Scientist: The target is aspartate racemase from Enterobacterales, possibly just one domain: MNDACVRPEWVGVIATQGTLEAGWYQHRLAQQDIEVVVPTEEELTQWFVPGCYAVKRGALKEGGEWLSLQANALFARGAQKLVLACTEVPVALEAVNAPFRHLTFDPAQALAERCSQLWQITR

The starting antibody Fv, numbered sequentially along each chain, is: VH: QVQLVESGGGLVKPGGSLRLSCAASGFTLINLFTNWVRQAPGKGLEWVGRIQPKVPSYTTDHAAPVKGRFAISRDDSENTLYLQMNSLKTEDTAVYYCTTLAVEDEDGGSEITYVWGQGTMVTVSS VL: DIQMTQSPSSLSASVGDRVTITCRAGQSIRTPVNWYQQKPGKAPKLLIYANYDLQSGVPSRFSGSGSGTDFTLTISSLQREDFATYYCQQHHNTLSFGGGTKVEIK

Colleague: Every structure and every effect on binding here is computed rather than measured.

Scientist: What does heavy L101→H, in CDR-H3, do in the first trial?

Colleague: Predicted affinity is higher, making this the current lead. Leucine rests only against target F75. Histidine keeps that contact, reaches target A76 and N72, and hydrogen-bonds to N72. A ring with polar nitrogens seems to suit this partly polar patch of helix, even though heavy D105 loses its salt bridge to target R101.

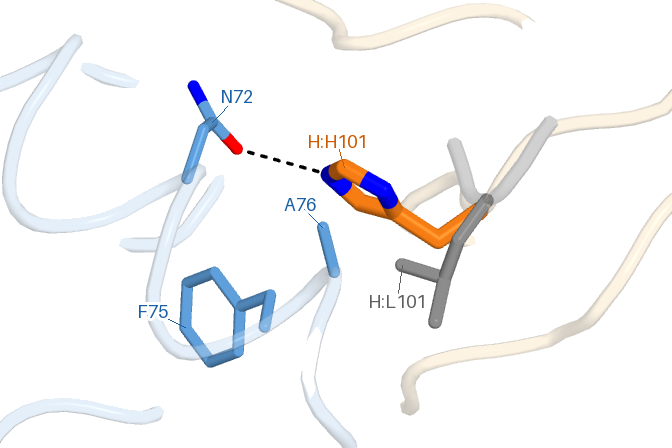
Heavy L101→H beside target N72, F75 and A76, with the old side chain gray, the new one orange and target residues blue. Here and below, any dashes link polar atoms that lie close in one sampled model; a bond that most other predictions lack is treated as absent in the text.

Scientist: What about heavy N31→Q / light R30→Y / light P32→H, in the two CDR1 loops?

Colleague: Predicted affinity is far lower, and no reliable binding arrangement emerges. In the current lead, heavy N31 makes a backbone hydrogen bond to target N72, light R30 grazes target W10, V36 and V37, and light P32 sits against target W10 and G78. The fault could lie with any of them.

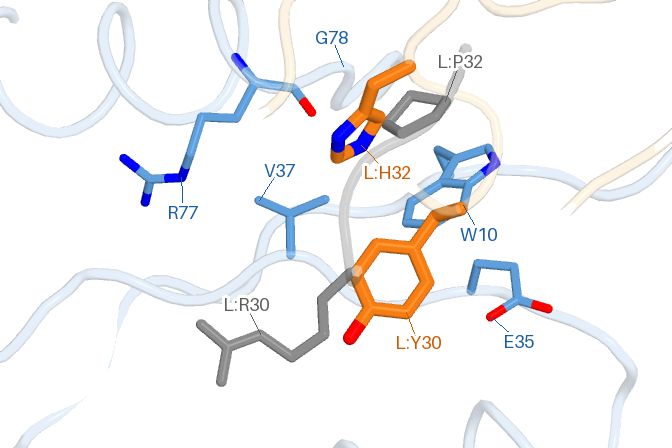
Light P32→H and light R30→Y with target W10, E35, V37, R77 and G78.

Scientist: And light Y49→W, in the framework?

Colleague: It lowers predicted affinity. Both rings lie against target Q80, so the larger one finds no new partner. Hydrogen bonding to Q80 passes from heavy Y114 to light D53, but the contacts don't clearly explain the drop.

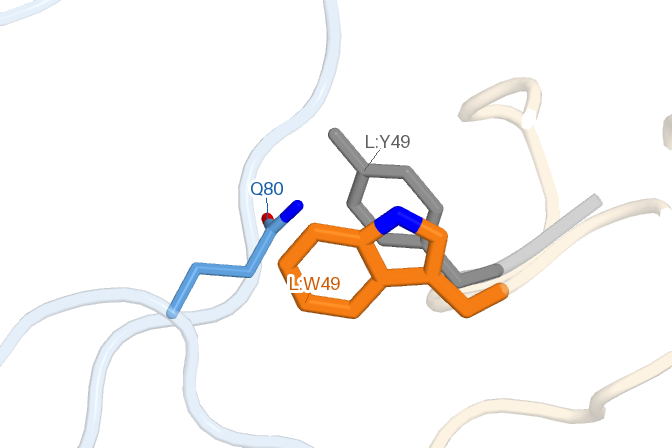
Light Y49→W next to target Q80.

Scientist: How does heavy F33→I, in CDR-H1, fare?

Colleague: Predicted affinity is about the same, so the current lead stays. Phenylalanine spans target W47, N72, A73 and A76. Isoleucine keeps only the two alanines, while heavy L32 picks up N72. Covering those small nonpolar residues apparently doesn't require an aromatic ring.

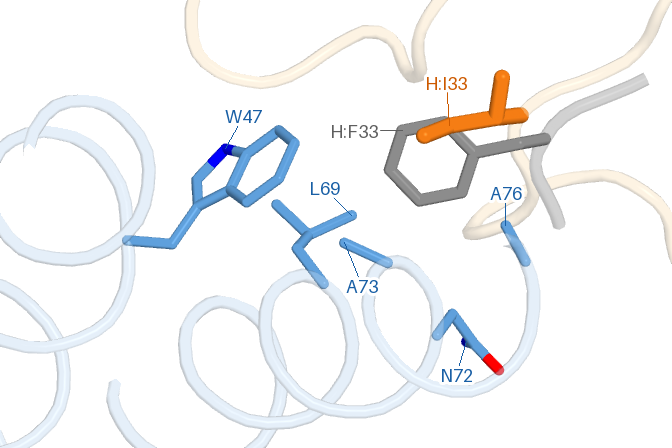
Heavy F33→I among target W47, L69, N72, A73 and A76.

Scientist: Suppose it comes in a combination, heavy F33→I / heavy H101→L / light R30→K?

Colleague: Then predicted affinity is lower. Heavy I33 touches only target A73, and light K30 just brushes target W10. Heavy L101 keeps target F75 but gives up A76 and the hydrogen bond to N72. Undoing the earlier histidine gain is a plausible cause, though this trial doesn't isolate it.

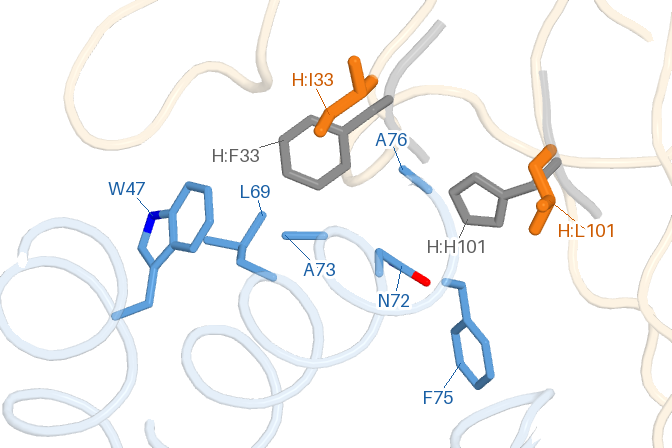
Heavy F33→I and heavy H101→L with target W47, L69, N72, A73, F75 and A76.

Scientist: What comes of heavy I112→M / light P32→V / light Y52→I?

Colleague: A large fall in predicted affinity, with no dependable model of the complex. In the current lead, heavy I112 in CDR-H3 nestles against target F75, Q80 and L103. Light P32 meets target W10 and G78, and light Y52 in CDR-L2 meets target R7 and P8. Three contact points change together, so none can be singled out.

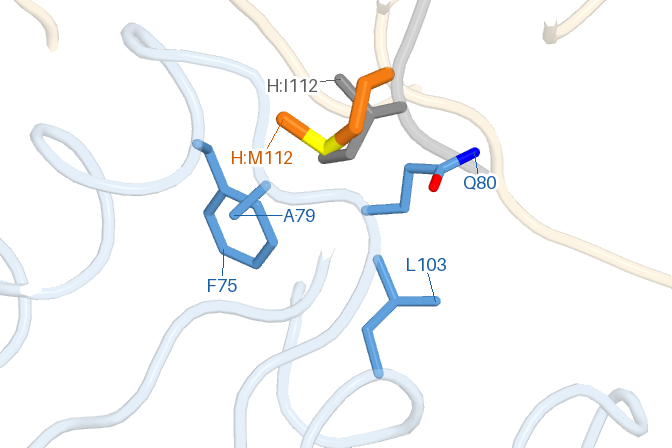
Heavy I112→M with target F75, A79, Q80 and L103.

Scientist: And heavy F33→Y / heavy S110→A / heavy Y114→F?

Colleague: Predicted affinity comes out lower. Heavy Y33 retains target W47 and A73 but loses N72 and A76. In CDR-H3, heavy position 110 loosens its contact with target L103, and heavy F114 lacks the hydroxyl that bonded to target Q80. Several small losses may add up.

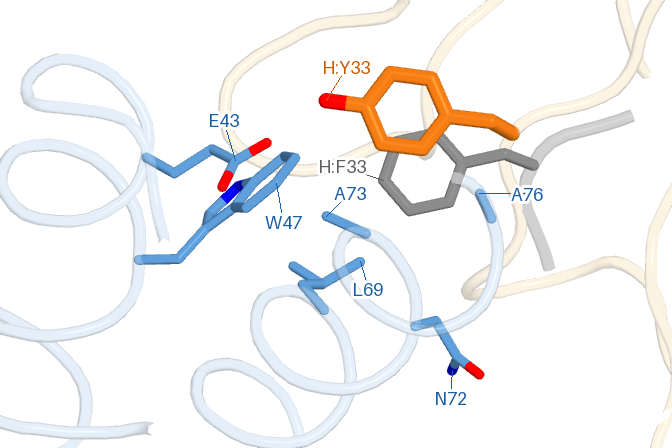
Heavy F33→Y among target E43, W47, L69, N72, A73 and A76.

Scientist: What does light Y52→S do alone?

Colleague: It leaves predicted affinity essentially unchanged and isn't carried forward. Serine loses target P8 but still touches target R7 and keeps the backbone hydrogen bond to it. That bond needs no particular side chain, which may be why the ring is dispensable.

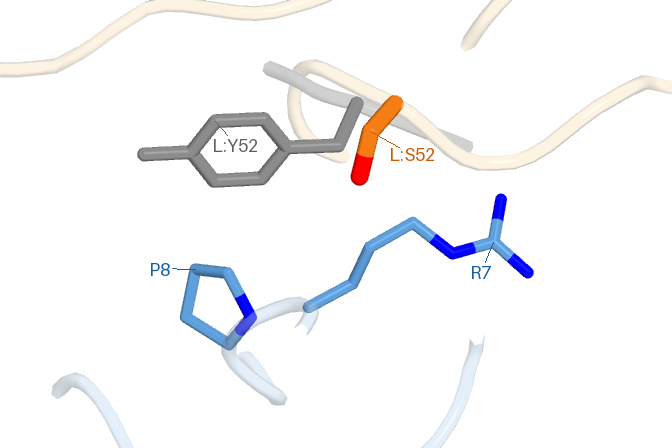
Light Y52→S beside target R7 and P8.

Scientist: How about heavy I112→H?

Colleague: Predicted affinity is much lower. Histidine still meets target F75 and Q80, even bonding to the Q80 backbone, but loses target L103. Heavy H101 also loses its hydrogen bond to target N72. A flat, polar ring probably fits between F75 and L103 less well than a branched hydrocarbon.

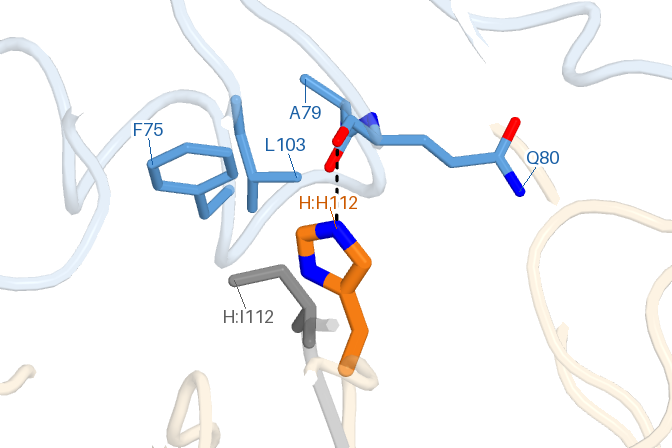
Heavy I112→H with target F75, A79, Q80 and L103.

Scientist: What happens with heavy Q52→L, in CDR-H2?

Colleague: Predicted affinity is higher, and this becomes the current lead, with heavy H101 retained. Both side chains lie against target W47, and no other contact changes. The likely reason is chemical: leucine offers the tryptophan a nonpolar surface, whereas covering glutamine's amide costs it favorable contact with water.

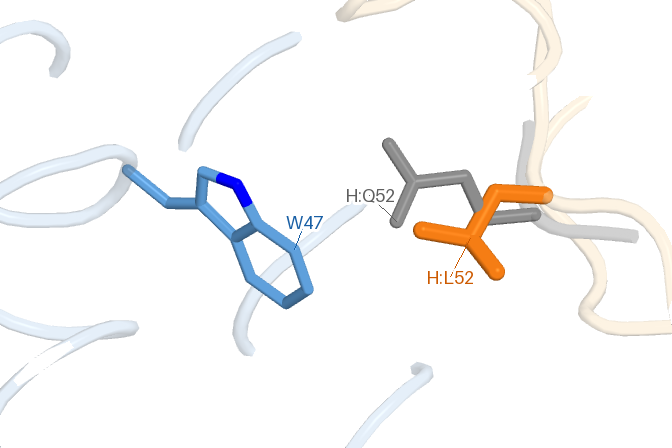
Heavy Q52→L against target W47.

Scientist: And light H91→N, in CDR-L3?

Colleague: There's no real change in predicted affinity, so the current lead stands. Asparagine preserves the hydrogen bond to the backbone of target A76 and leans on A76 instead of R77. Heavy Y114 loses its bond to target Q80, which suggests that bond is not essential.

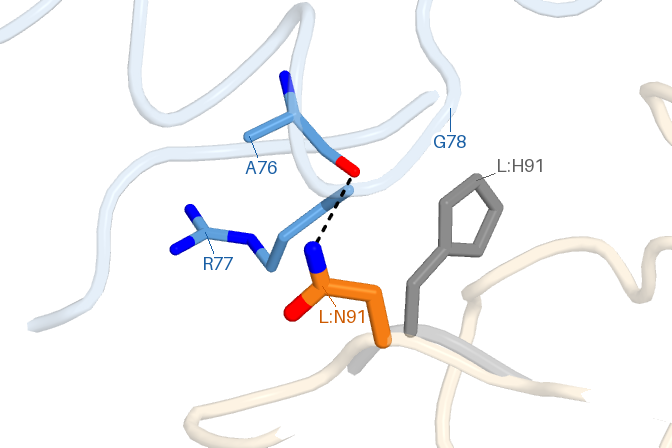
Light H91→N near target A76, R77 and G78.

Scientist: What does heavy P56→F, in CDR-H2, give?

Colleague: Far lower predicted affinity. Proline touches target W66 and L69. Phenylalanine adds target Q46 and W47, but heavy L52 loses its own contact with W47. The bulky ring may displace a useful neighbor, so touching more residues need not mean a better fit.

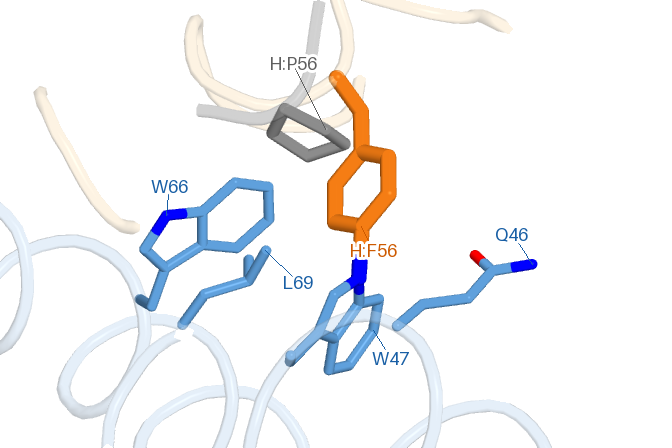
Heavy P56→F among target Q46, W47, W66 and L69.

Scientist: What about heavy I112→T?

Colleague: Predicted affinity drops sharply. Threonine loses target F75 and L103 and only skims A79 and Q80, while heavy H101 again loses its bond to target N72. Threonine is branched like isoleucine, but seems too short and polar to fill this spot.

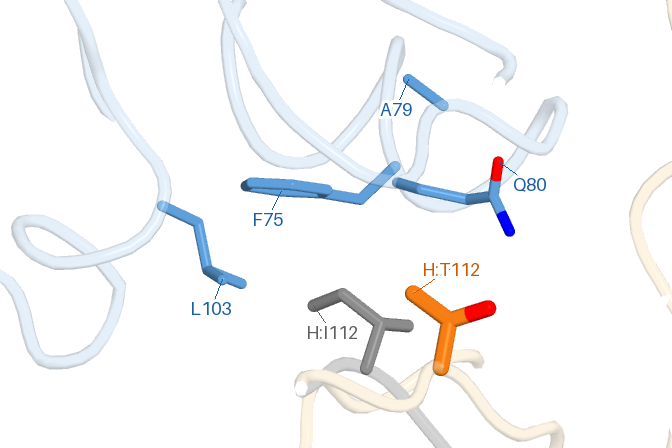
Heavy I112→T with target F75, A79, Q80 and L103.

Scientist: And heavy F33→D / light P32→I / light N51→L?

Colleague: Predicted affinity is much lower, with the antibody's placement too uncertain to read. Heavy F33 covers a largely nonpolar patch, including target W47, L69, A73 and A76, where a charge could be costly. Light P32 rests on target W10 and G78, and light N51 in CDR-L2 grazes W10. Each trial replacing that proline has lost a reliable arrangement, but always alongside other mutations.

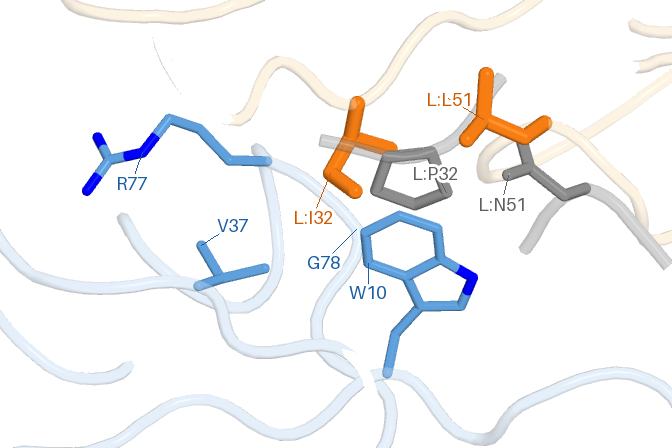
Light P32→I and light N51→L with target W10, V37, R77 and G78.

Scientist: How does heavy I112→H do now that heavy L52 is present?

Colleague: Predicted affinity is lower again, though less drastically. As before, histidine keeps target F75 and Q80 and bonds to the Q80 backbone, but misses L103. Heavy F33 and H101 both lose target N72, hinting that position 112 also helps seat those residues.

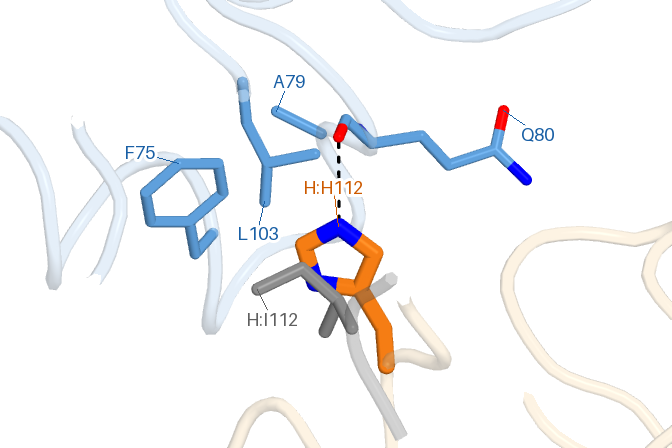
Heavy I112→H with target F75, A79, Q80 and L103.

Scientist: What about its neighbor, heavy E111→D?

Colleague: That gives lower predicted affinity. Either acid only brushes target L103. Heavy Y114 loses its bond to target Q80, but that loss was tolerated earlier, so the contacts leave this result unexplained.

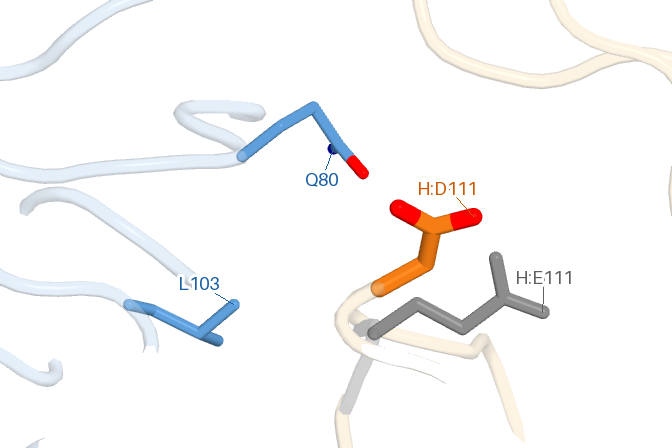
Heavy E111→D near target Q80 and L103.

Scientist: And heavy P56→A / heavy Y114→W / light H91→N?

Colleague: Predicted affinity is higher, so all three join the current lead. Heavy A56 keeps target W66 and releases L69. Heavy W114 trades the hydrogen bond to target Q80 for contact with A76, which light N91 also touches in place of R77. Light Y49 gains a bond to the target F75 backbone, while heavy H101 loses one to N72. Closer packing around A76 may help, but no single mutation earns the credit, and light H91→N alone made little difference.

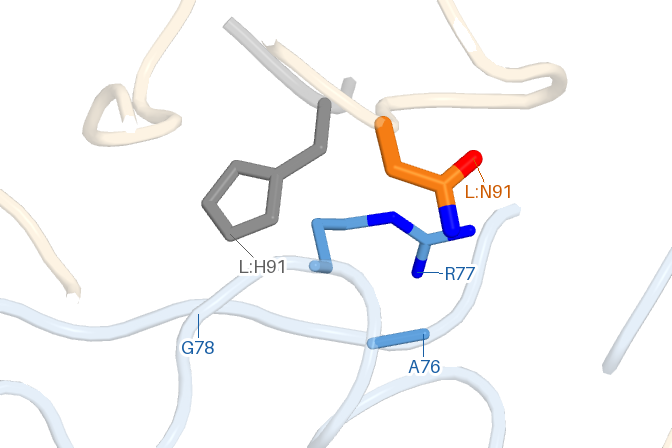
Light H91→N near target A76, R77 and G78.

Scientist: Which design is best overall?

Colleague: That one, with predicted affinity far higher than at the start and a confidently modelled interface. It carries heavy Q52→L / heavy P56→A / heavy L101→H / heavy Y114→W / light H91→N.

Its sequence is: VH: QVQLVESGGGLVKPGGSLRLSCAASGFTLINLFTNWVRQAPGKGLEWVGRILPKVASYTTDHAAPVKGRFAISRDDSENTLYLQMNSLKTEDTAVYYCTTHAVEDEDGGSEITWVWGQGTMVTVSS VL: DIQMTQSPSSLSASVGDRVTITCRAGQSIRTPVNWYQQKPGKAPKLLIYANYDLQSGVPSRFSGSGSGTDFTLTISSLQREDFATYYCQQNHNTLSFGGGTKVEIK

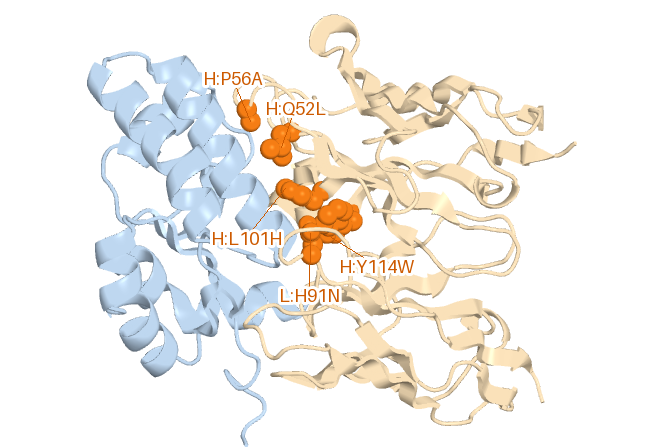
The whole final complex, with the target pale blue, the binder pale orange and side chains that differ from the start as orange spheres.

Scientist: So what does this target want from a binder?

Colleague: The predictions favor close, mostly nonpolar coverage of the target helix bearing N72, A73, F75 and A76. Heavy 101 does better with histidine, which in the final model touches N72 and A76 and bonds to the N72 backbone. Heavy 33 takes phenylalanine or isoleucine over the alanines, and heavy W114 and light N91 are accommodated beside A76. Heavy 112 favors isoleucine against target F75 and L103, heavy 52 favors leucine against target W47, and heavy 56 suits a small residue by target W66.

At the edge, light D53 forms a salt bridge with target R7, and light 52 tolerates serine. Keeping light P32 against target W10 and G78 is prudent, though its role is never isolated. The predictions argue against histidine or threonine at heavy 112, a bulky ring at heavy 56, tryptophan at light 49 and a shorter acid at heavy 111.